The target is UPF0235 protein DD641_09255, a bacterial protein, and the sequence below may be one domain of it.

Target sequence: MKKSDSSRSSKYPFLSSTEHGIILKLYIQPAASKNEIAGMHGGRLKIKLISLPVEGAANKLLIEFLAKTLDIKKRVITILHGMKAREKSVKIEGVSAEHLGDKLKNLLSV

The binder is a nanobody, a single antibody domain that reaches its target mainly through three loops, CDR1, CDR2 and CDR3. Its residues are numbered sequentially along the chain.

Starting design: DVQLQASGGGSVQAGGSLRLSCVASQNLSDFPAVGWYRQVPGSQRERVALIVLGVPEYAGSVEGRFTISRDNAKNSIYLQMNNLKPEDSAVYYCRARRGRIYWGQGTQVTVSS

Co-folded model of the target and the binder:
């Protein structure tokens, strides 16, 4: 058995706990008119970014957007998978899935 | 702009059921939050049920009796209302949010004892 068992399910399919924080599963839609959370895509959190189609620009903008939107420091955000893909996995250290889920709910419920 | 059209309201005796529908003019898959609110004359609109990033949430007074769902292929949001009570009588409004909030026209629900 080589799968990590430290991940825990949350009520959001794109968000899971680890021993060191959370993993956030994303779908990135670049070349948008504004940066925003735009619902869901295939169980992933869909994020639209204004990024140009230049390698690396979307990843930098994604980290900046997440840090600002979730009020967390950029240094705790790491892209684990999908550096060159629309489907990305991001690790965020030092936060719980419950806390992050509550932040997202509050951002979107008002 | 997104236009929302709510329907399915009507009159029913207590204990009855109704199903509300809300059809959007645009693709709802881009909307991270959709839901239903209700308003009794003289009061503010109150939240009934939301789906936020795929997770339903309910006001305590309706939990266990109401079920919210969405069908993105049909651009529709539904509210199944079971075991209706007179205090559920209100105008029901669908709402969709993507940055800006969009409201539908209301549909009247009247529950007689």

Every structure, contact and outcome here is computed, not measured, so each effect on binding is a prediction.

In the starting model, Leu53 of CDR2 sits among target residues Tyr12, Phe14, Gly39, Met40, Leu45, Leu104 and Leu108, a largely hydrophobic patch. Around it, binder Asp30 forms salt bridges with target Lys46 and Lys48, and binder Glu57 with target Lys11 and Lys105. Binder Pro32 lies against target Ile37, Ala38, Gly39 and Leu108. CDR3 brings several arginines to the target's C-terminal end, Ser109 and Val110, and near Lys48. Each step below changes the best design so far.

Step 1 makes p.Gly35His + p.Gly99Arg, and the result is superior by the score, so it becomes the best design so far. Neither glycine has a steady target contact. His35, in CDR1, now hydrogen-bonds to the backbone of target Ser109, while Arg99, in CDR3, hydrogen-bonds to target Ser33 and forms a salt bridge with target Glu36. A likely reason is that two side chains able to make polar contacts replace two that have none. The pair is tested together, so neither can be credited alone.

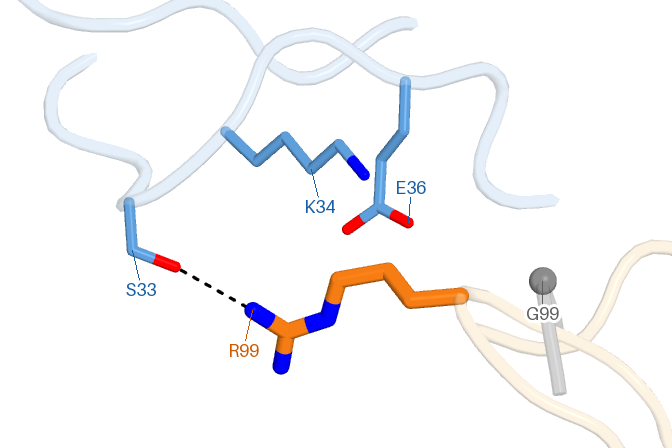
p.Gly99Arg beside target Ser33, Lys34 and Glu36, with the old side chain gray, the new one orange and the target's residues blue. Throughout, dashed lines are the polar contacts of just the one model drawn; the discussion ignores those that don't recur across predictions.

Step 2 tries p.Pro32Leu + p.Leu53Ser. By the score it is far inferior, and the step 1 design stays. Pro32 touches target Leu108, and Leu53 fills the hydrophobic patch. The model cannot settle where this variant sits, so its new contacts cannot be read. Serine is small and polar, which probably suits that patch poorly.

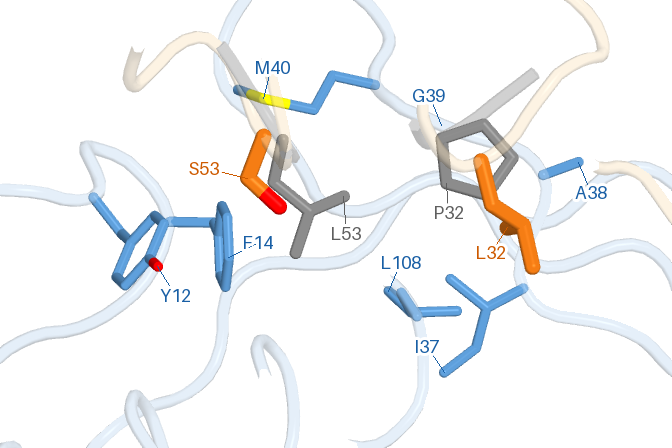
p.Pro32Leu and p.Leu53Ser, laid onto the earlier design's pose, near target Tyr12, Phe14, Ile37, Met40 and Leu108.

In step 3 the substitutions are p.Asp30Ser + p.Arg97Gly, a variant inferior by the score and not kept. Asp30 holds target Lys46 and Lys48 through salt bridges; Ser30 only grazes target Ala38. In CDR3, Arg97 rests against target Val110, and Gly97 has no steady contact. The loss of a negative charge facing two lysines is a plausible part of the cost, though the glycine may contribute too.

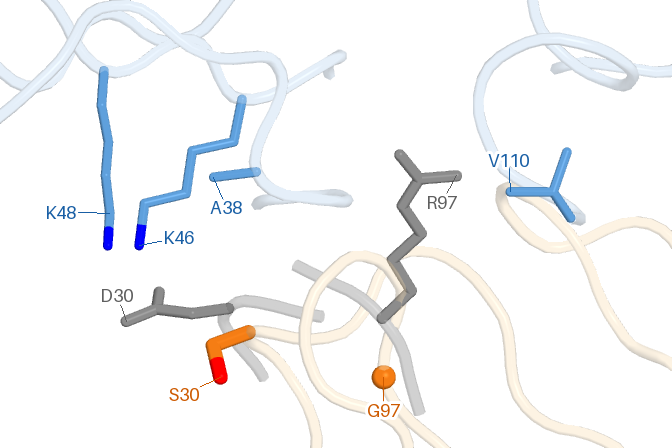
p.Asp30Ser and p.Arg97Gly, with target Ala38, Lys46, Lys48 and Val110.

Step 4 returns to CDR1 with p.Asp30Val + p.Pro32Gln and is far inferior by the score; the step 1 design remains the reference. No reliable placement emerges for the variant. What is given up is clear: the salt bridges from Asp30 to target Lys46 and Lys48, and the contact of Pro32 with target Leu108. Valine, like serine, has no charge to offer the lysines, which may explain part of the drop.

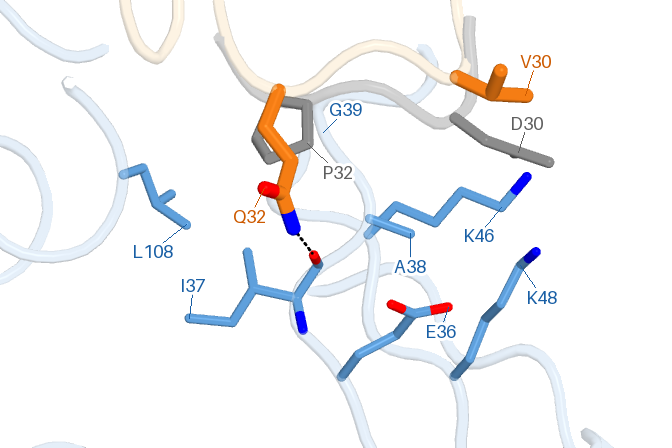
p.Asp30Val and p.Pro32Gln, with target Ile37, Ala38, Lys46, Lys48 and Leu108 among the residues drawn.

Step 5 pairs p.Leu53Phe + p.Arg97Gln, and the score places it as inferior, so it is set aside. Phe53 keeps most of the patch and gains target Ile37, but loses Gly39 and Met40. Gln97 exchanges target Val110 for Leu108, adding a hydrogen bond to that residue's backbone. Nearby, binder Arg47, Leu50 and Val52 lose their contacts with target Ser109. Perhaps the larger aromatic ring fits the patch less well than leucine, even though it is hydrophobic.

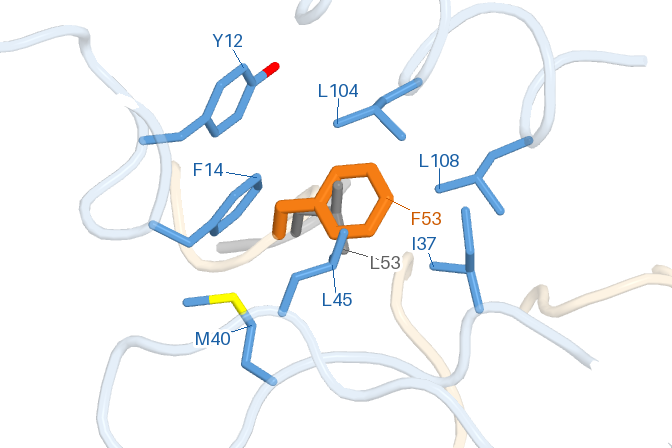
p.Leu53Phe among target Tyr12, Phe14, Ile37, Met40, Leu45, Leu104 and Leu108.

Step 6 introduces p.Pro32Tyr + p.Arg99Gly. It is far inferior by the score, and the step 1 design carries on. Tyr32 actually touches more of the target than Pro32 does, reaching Ile37, Ala38 and Gly39 as well as Leu108. But the whole pose shifts: Asp30 loses Lys48, and Leu53 loses Gly39 and Met40. Gly99 cannot replace the salt bridge of Arg99 with target Glu36, a likely contributor. More contact at one position does not guarantee a better interface.

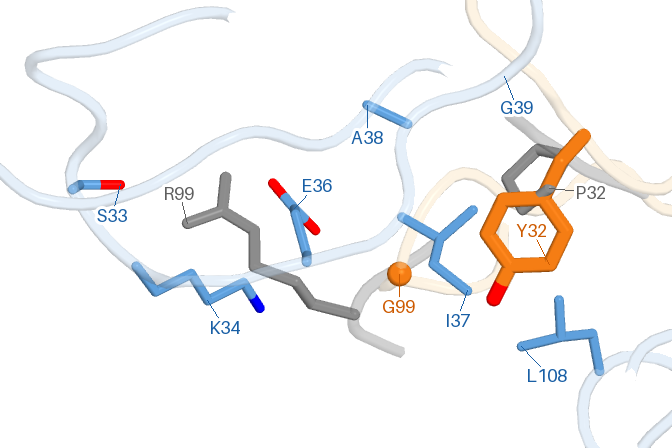
p.Pro32Tyr and p.Arg99Gly, with target Ser33, Glu36, Ile37, Gly39 and Leu108 among the residues drawn.

Step 7 combines p.Phe31Tyr + p.Arg95Ser, which proves far inferior by the score and is dropped. Residue 31 of CDR1 has no steady target contact in either form. Arg95 of CDR3 hydrogen-bonds to the backbone of target Val110, whereas Ser95 reaches nothing steadily, probably because its side chain is so much shorter. Arg47, Leu50 and Val52 also lose their contacts with target Ser109.

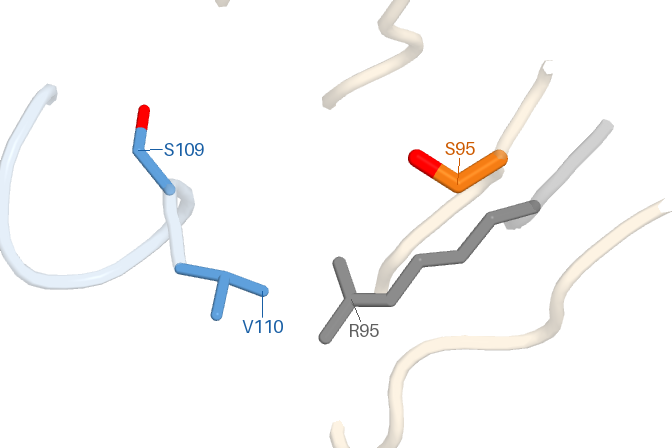
p.Arg95Ser beside target Ser109 and Val110.

Step 8 trims two side chains with p.His35Gly + p.Val52Ala; the score makes it far inferior, and the best design so far is unchanged. Gly35 loses the hydrogen bond to the backbone of target Ser109. Ala52 still lies against target Lys105 but no longer against Ser109. The simplest inference is that both replacements are too small to keep the contacts they inherit, though their separate costs are unknown.

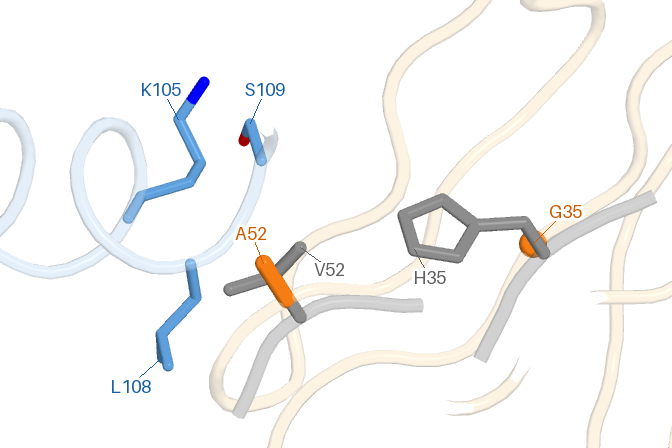
p.His35Gly and p.Val52Ala, with target Lys105, Leu108 and Ser109.

Step 9 makes p.Glu57Leu + p.Ile101Trp, far inferior by the score and therefore not carried forward. Glu57, in CDR2, forms a salt bridge with target Lys105, while Ile101, in CDR3, has no steady contact. The variant's position cannot be modelled with confidence. Leucine cannot pair with a lysine's charge, a probable weakness, but the bulky tryptophan is not excluded as a cause.

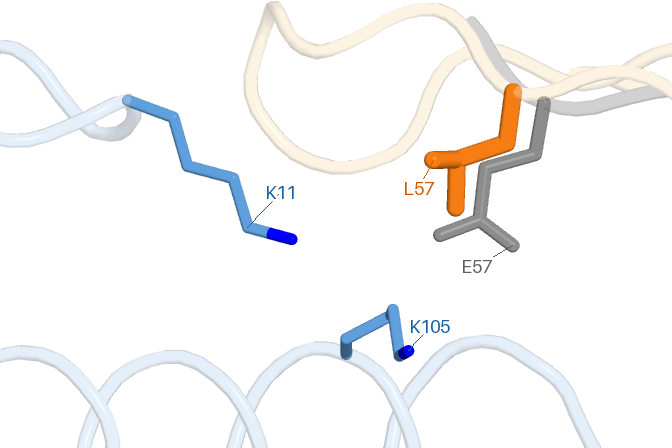
p.Glu57Leu near target Lys11 and Lys105.

Step 10 brings p.Pro32Arg + p.Arg99Ala. The outcome is far inferior by the score, leaving the step 1 design in place. Arg32 still rests against target Leu108, so that contact alone does not explain the result. Ala99 only grazes target Lys34, losing both the hydrogen bond to Ser33 and the salt bridge with Glu36. Binder Arg98 lets go of Glu36 as well. Losing charge pairing around this lone acidic residue plausibly hurts.

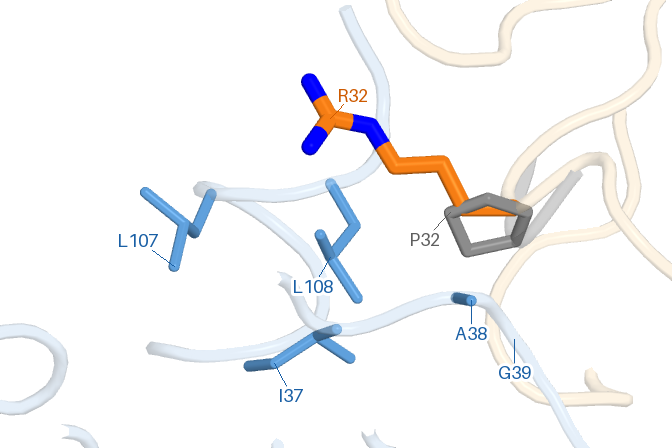
p.Pro32Arg near target Ile37, Ala38, Gly39, Leu107 and Leu108.

Step 11 tests p.Ala33Leu + p.Val52Thr, and by the score the design is far inferior; it is discarded. Leu33 is larger than Ala33, yet it makes only marginal contact with target Leu108 and Val110. Thr52 keeps target Lys105 but loses Ser109, and Leu53 loses Tyr12. The extra bulk at position 33 may disturb its surroundings without earning firm contact of its own.

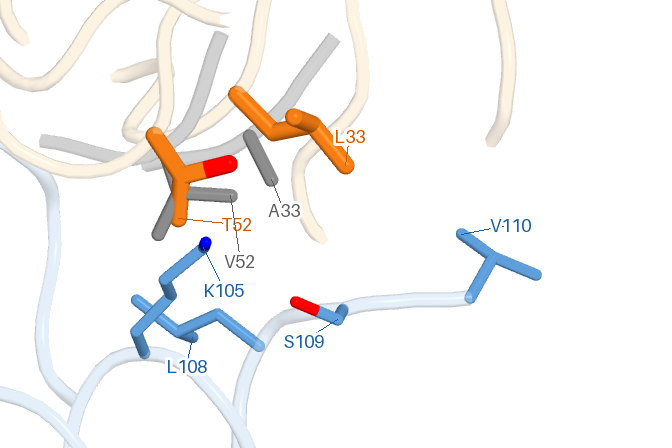
p.Ala33Leu and p.Val52Thr, with target Lys105, Leu108, Ser109 and Val110.

Step 12 places p.Pro32Leu + p.Arg95Tyr in the step 1 design, with a far inferior result by the score. The reference does not move. Pro32 had touched target Leu108, and Arg95 had hydrogen-bonded to the backbone of target Val110. The modelled placement is too uncertain to show what either new side chain does, and the contacts cannot say which change matters more.

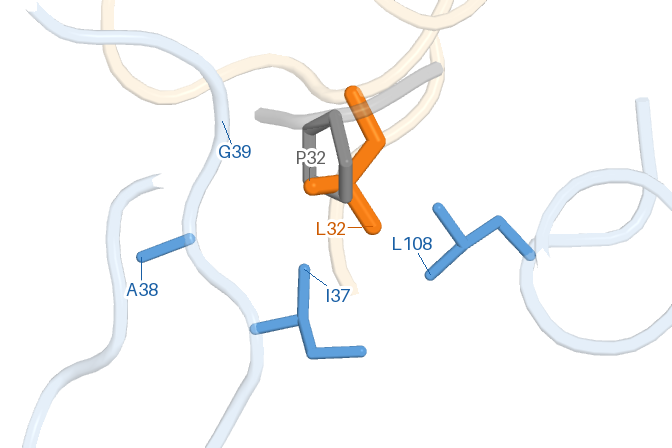
p.Pro32Leu near target Ile37, Ala38, Gly39 and Leu108.

Step 13 swaps in two methionines, p.Leu53Met + p.Arg97Met. The score judges it far inferior, so it goes no further. Again the model finds no dependable placement. Methionine is hydrophobic, like the leucine it replaces at position 53, so greasiness alone does not seem to satisfy the patch. The lost charge at position 97 is a second possible cause.

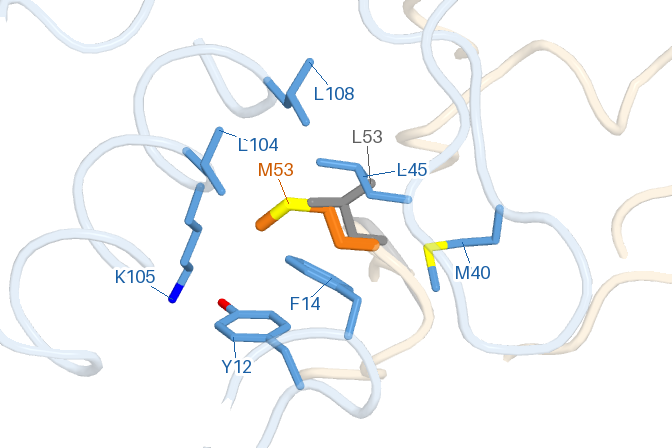
p.Leu53Met near target Tyr12, Phe14, Met40, Leu45, Leu104, Lys105 and Leu108.

Step 14 changes four residues, p.Leu50Phe + p.Leu53Tyr + p.Val55Leu + p.Ile101Leu, and is far inferior by the score. The step 1 design is retained. Phe50 loses target Ser109. Tyr53 gains a hydrogen bond to the backbone of target Leu104 but gives up Gly39 and Met40. Leu55 keeps target Lys11 and Tyr12, and residue 101 stays out of contact. Tyrosine's larger, more polar side chain may suit the patch less well, but four changes cannot be untangled here.

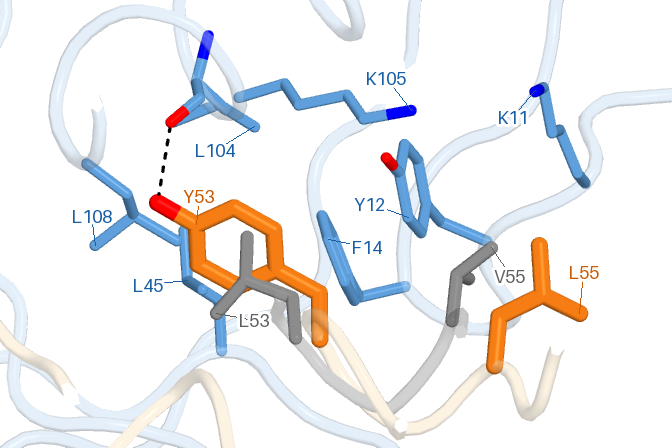
p.Leu53Tyr and p.Val55Leu, with target Lys11, Tyr12, Phe14, Leu45, Leu104 and Leu108 among the residues drawn.

Step 15 consists of p.Leu53Ile + p.Glu57Arg; it is far inferior by the score and is left behind. The variant has no trustworthy modelled position. Glu57 had been paired with target Lys105, and arginine would put a positive charge there instead, so repulsion is a reasonable suspicion. Isoleucine's different shape in the patch may also matter.

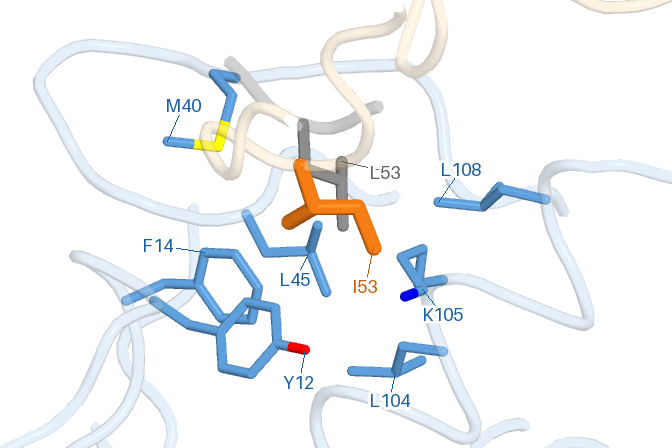
p.Leu53Ile near target Tyr12, Phe14, Met40, Leu45, Leu104, Lys105 and Leu108.

Step 16 rewrites much of CDR3 with p.Arg95Leu + p.Arg97Lys + p.Arg98Ser + p.Ile101Thr. It is superior by the score and becomes the best design so far. Leu95 gives up a hydrogen bond to the backbone of target Val110 but rests against that residue. Lys97 touches target Leu108 and Ser109. Ser98 abandons the salt bridge with target Glu36, but also the like charge near Lys48. Thr101 only skims Val110. Hydrophobic contact at Val110 and less positive charge near a lysine may both help; the credit belongs to the set.

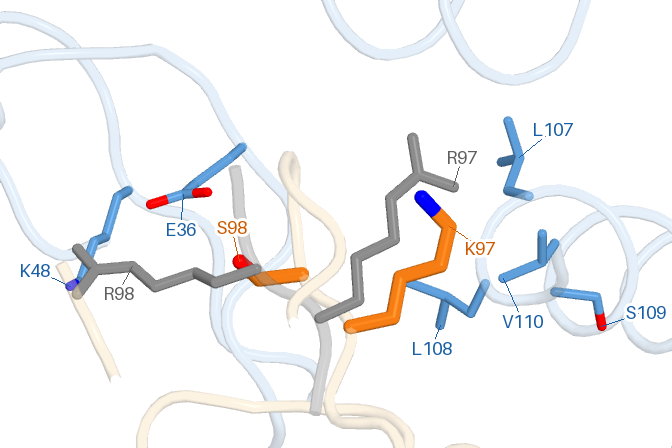
p.Arg97Lys and p.Arg98Ser, with target Glu36, Lys48, Leu107, Leu108, Ser109 and Val110.

Step 17 applies p.Phe31Val + p.Arg100Thr to that design. The score finds it superior, and it is carried forward in turn. The contacts offer little explanation: Val31 just reaches target Ala38, Thr100 touches nothing steadily, and Pro32 and Lys97 each lose a neighbor, target Gly39 and Ser109 respectively. The gain is therefore best left unexplained.

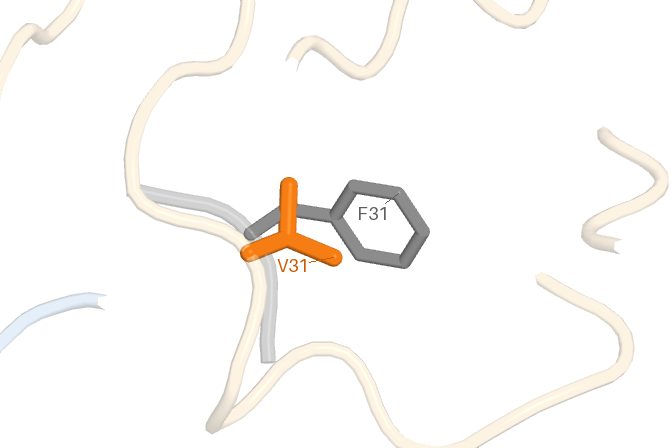
p.Phe31Val, with no target residue close enough to be drawn.

Step 18 alters CDR2 with p.Leu53Lys + p.Val55Thr, far inferior by the score, so the step 17 design stays. Leu53 still occupies the full patch in that design, and Val55 lies against target Lys11 and Tyr12. The variant itself cannot be placed confidently. A charged lysine is an unlikely match for a hydrophobic patch, though the threonine could add to the loss.

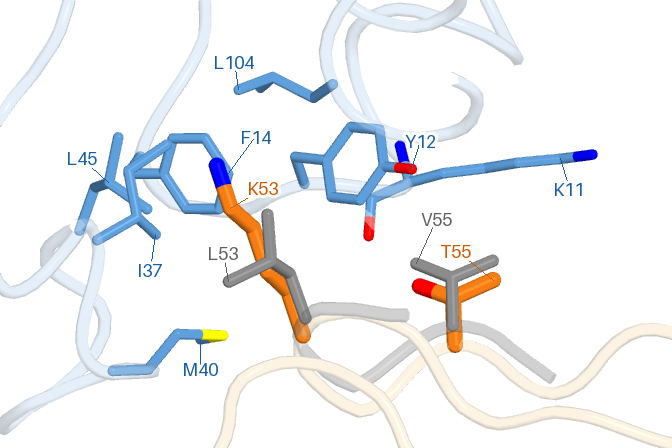
p.Leu53Lys and p.Val55Thr, laid onto the earlier design's pose, near target Lys11, Tyr12, Phe14, Leu45 and Leu104.

Step 19 joins p.Ser29Asn + p.Ala33Val + p.Leu53Tyr + p.Arg99Leu. By the score it is far inferior, and the step 17 design is kept. Asn29 makes only slight contacts, and Val33 adds target Val110 to Leu108. Tyr53 again bonds to the backbone of Leu104 while losing Gly39 and Met40. Leu99 keeps Glu36 but drops Lys34, and His35 loses its hydrogen bond to the backbone of Leu108. Leucine's lack of charge beside Glu36 may count against it, but no single change can be blamed.

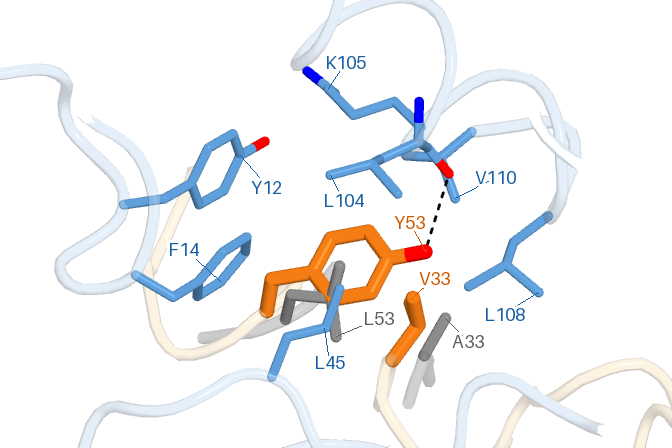
p.Ala33Val and p.Leu53Tyr, with target Tyr12, Phe14, Leu45, Leu104, Leu108 and Val110 among the residues drawn.

The overall best is the step 17 design, far superior to the starting design by the score, with a confidently modelled interface.

Final design: DVQLQASGGGSVQAGGSLRLSCVASQNLSDVPAVHWYRQVPGSQRERVALIVLGVPEYAGSVEGRFTISRDNAKNSIYLQMNNLKPEDSAVYYCLAKSRTTYWGQGTQVTVSS

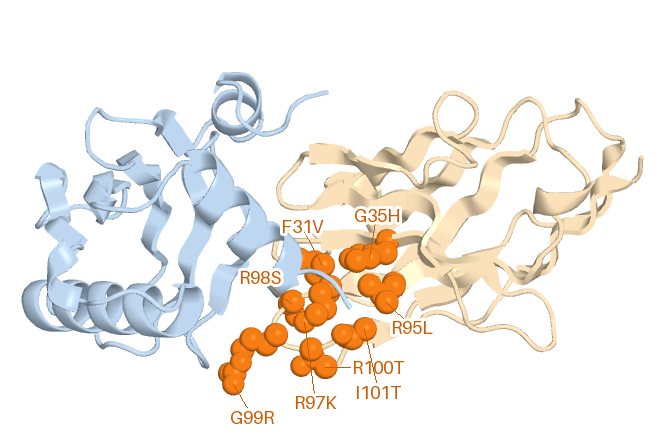
The whole final complex, with the target pale blue, the binder pale orange and the side chains that differ from the start shown as orange spheres.

What the predictions favor for this target is a hydrophobic center framed by well-placed charge. Leucine at position 53 is the anchor: serine, phenylalanine, methionine, tyrosine, isoleucine and lysine all accompany losses, always alongside other changes. Keep acids facing the target's lysines, with Asp30 toward Lys46 and Lys48 and Glu57 toward Lys105. Proline at 32, a small alanine at 33 and valine at 52 are also favored over every replacement tried, again only in combinations.

Near the target's C-terminal end, His35 offers a polar contact, and Leu95 and Lys97 belong to a successful set, with no proof that each helps alone. Arg99 suits the neighborhood of Glu36; glycine, alanine and leucine there all come with large losses. Avoid placing polar or charged groups in the central patch, removing or reversing the acids at 30 and 57, and assuming that a bulkier side chain or an extra contact will improve predicted binding.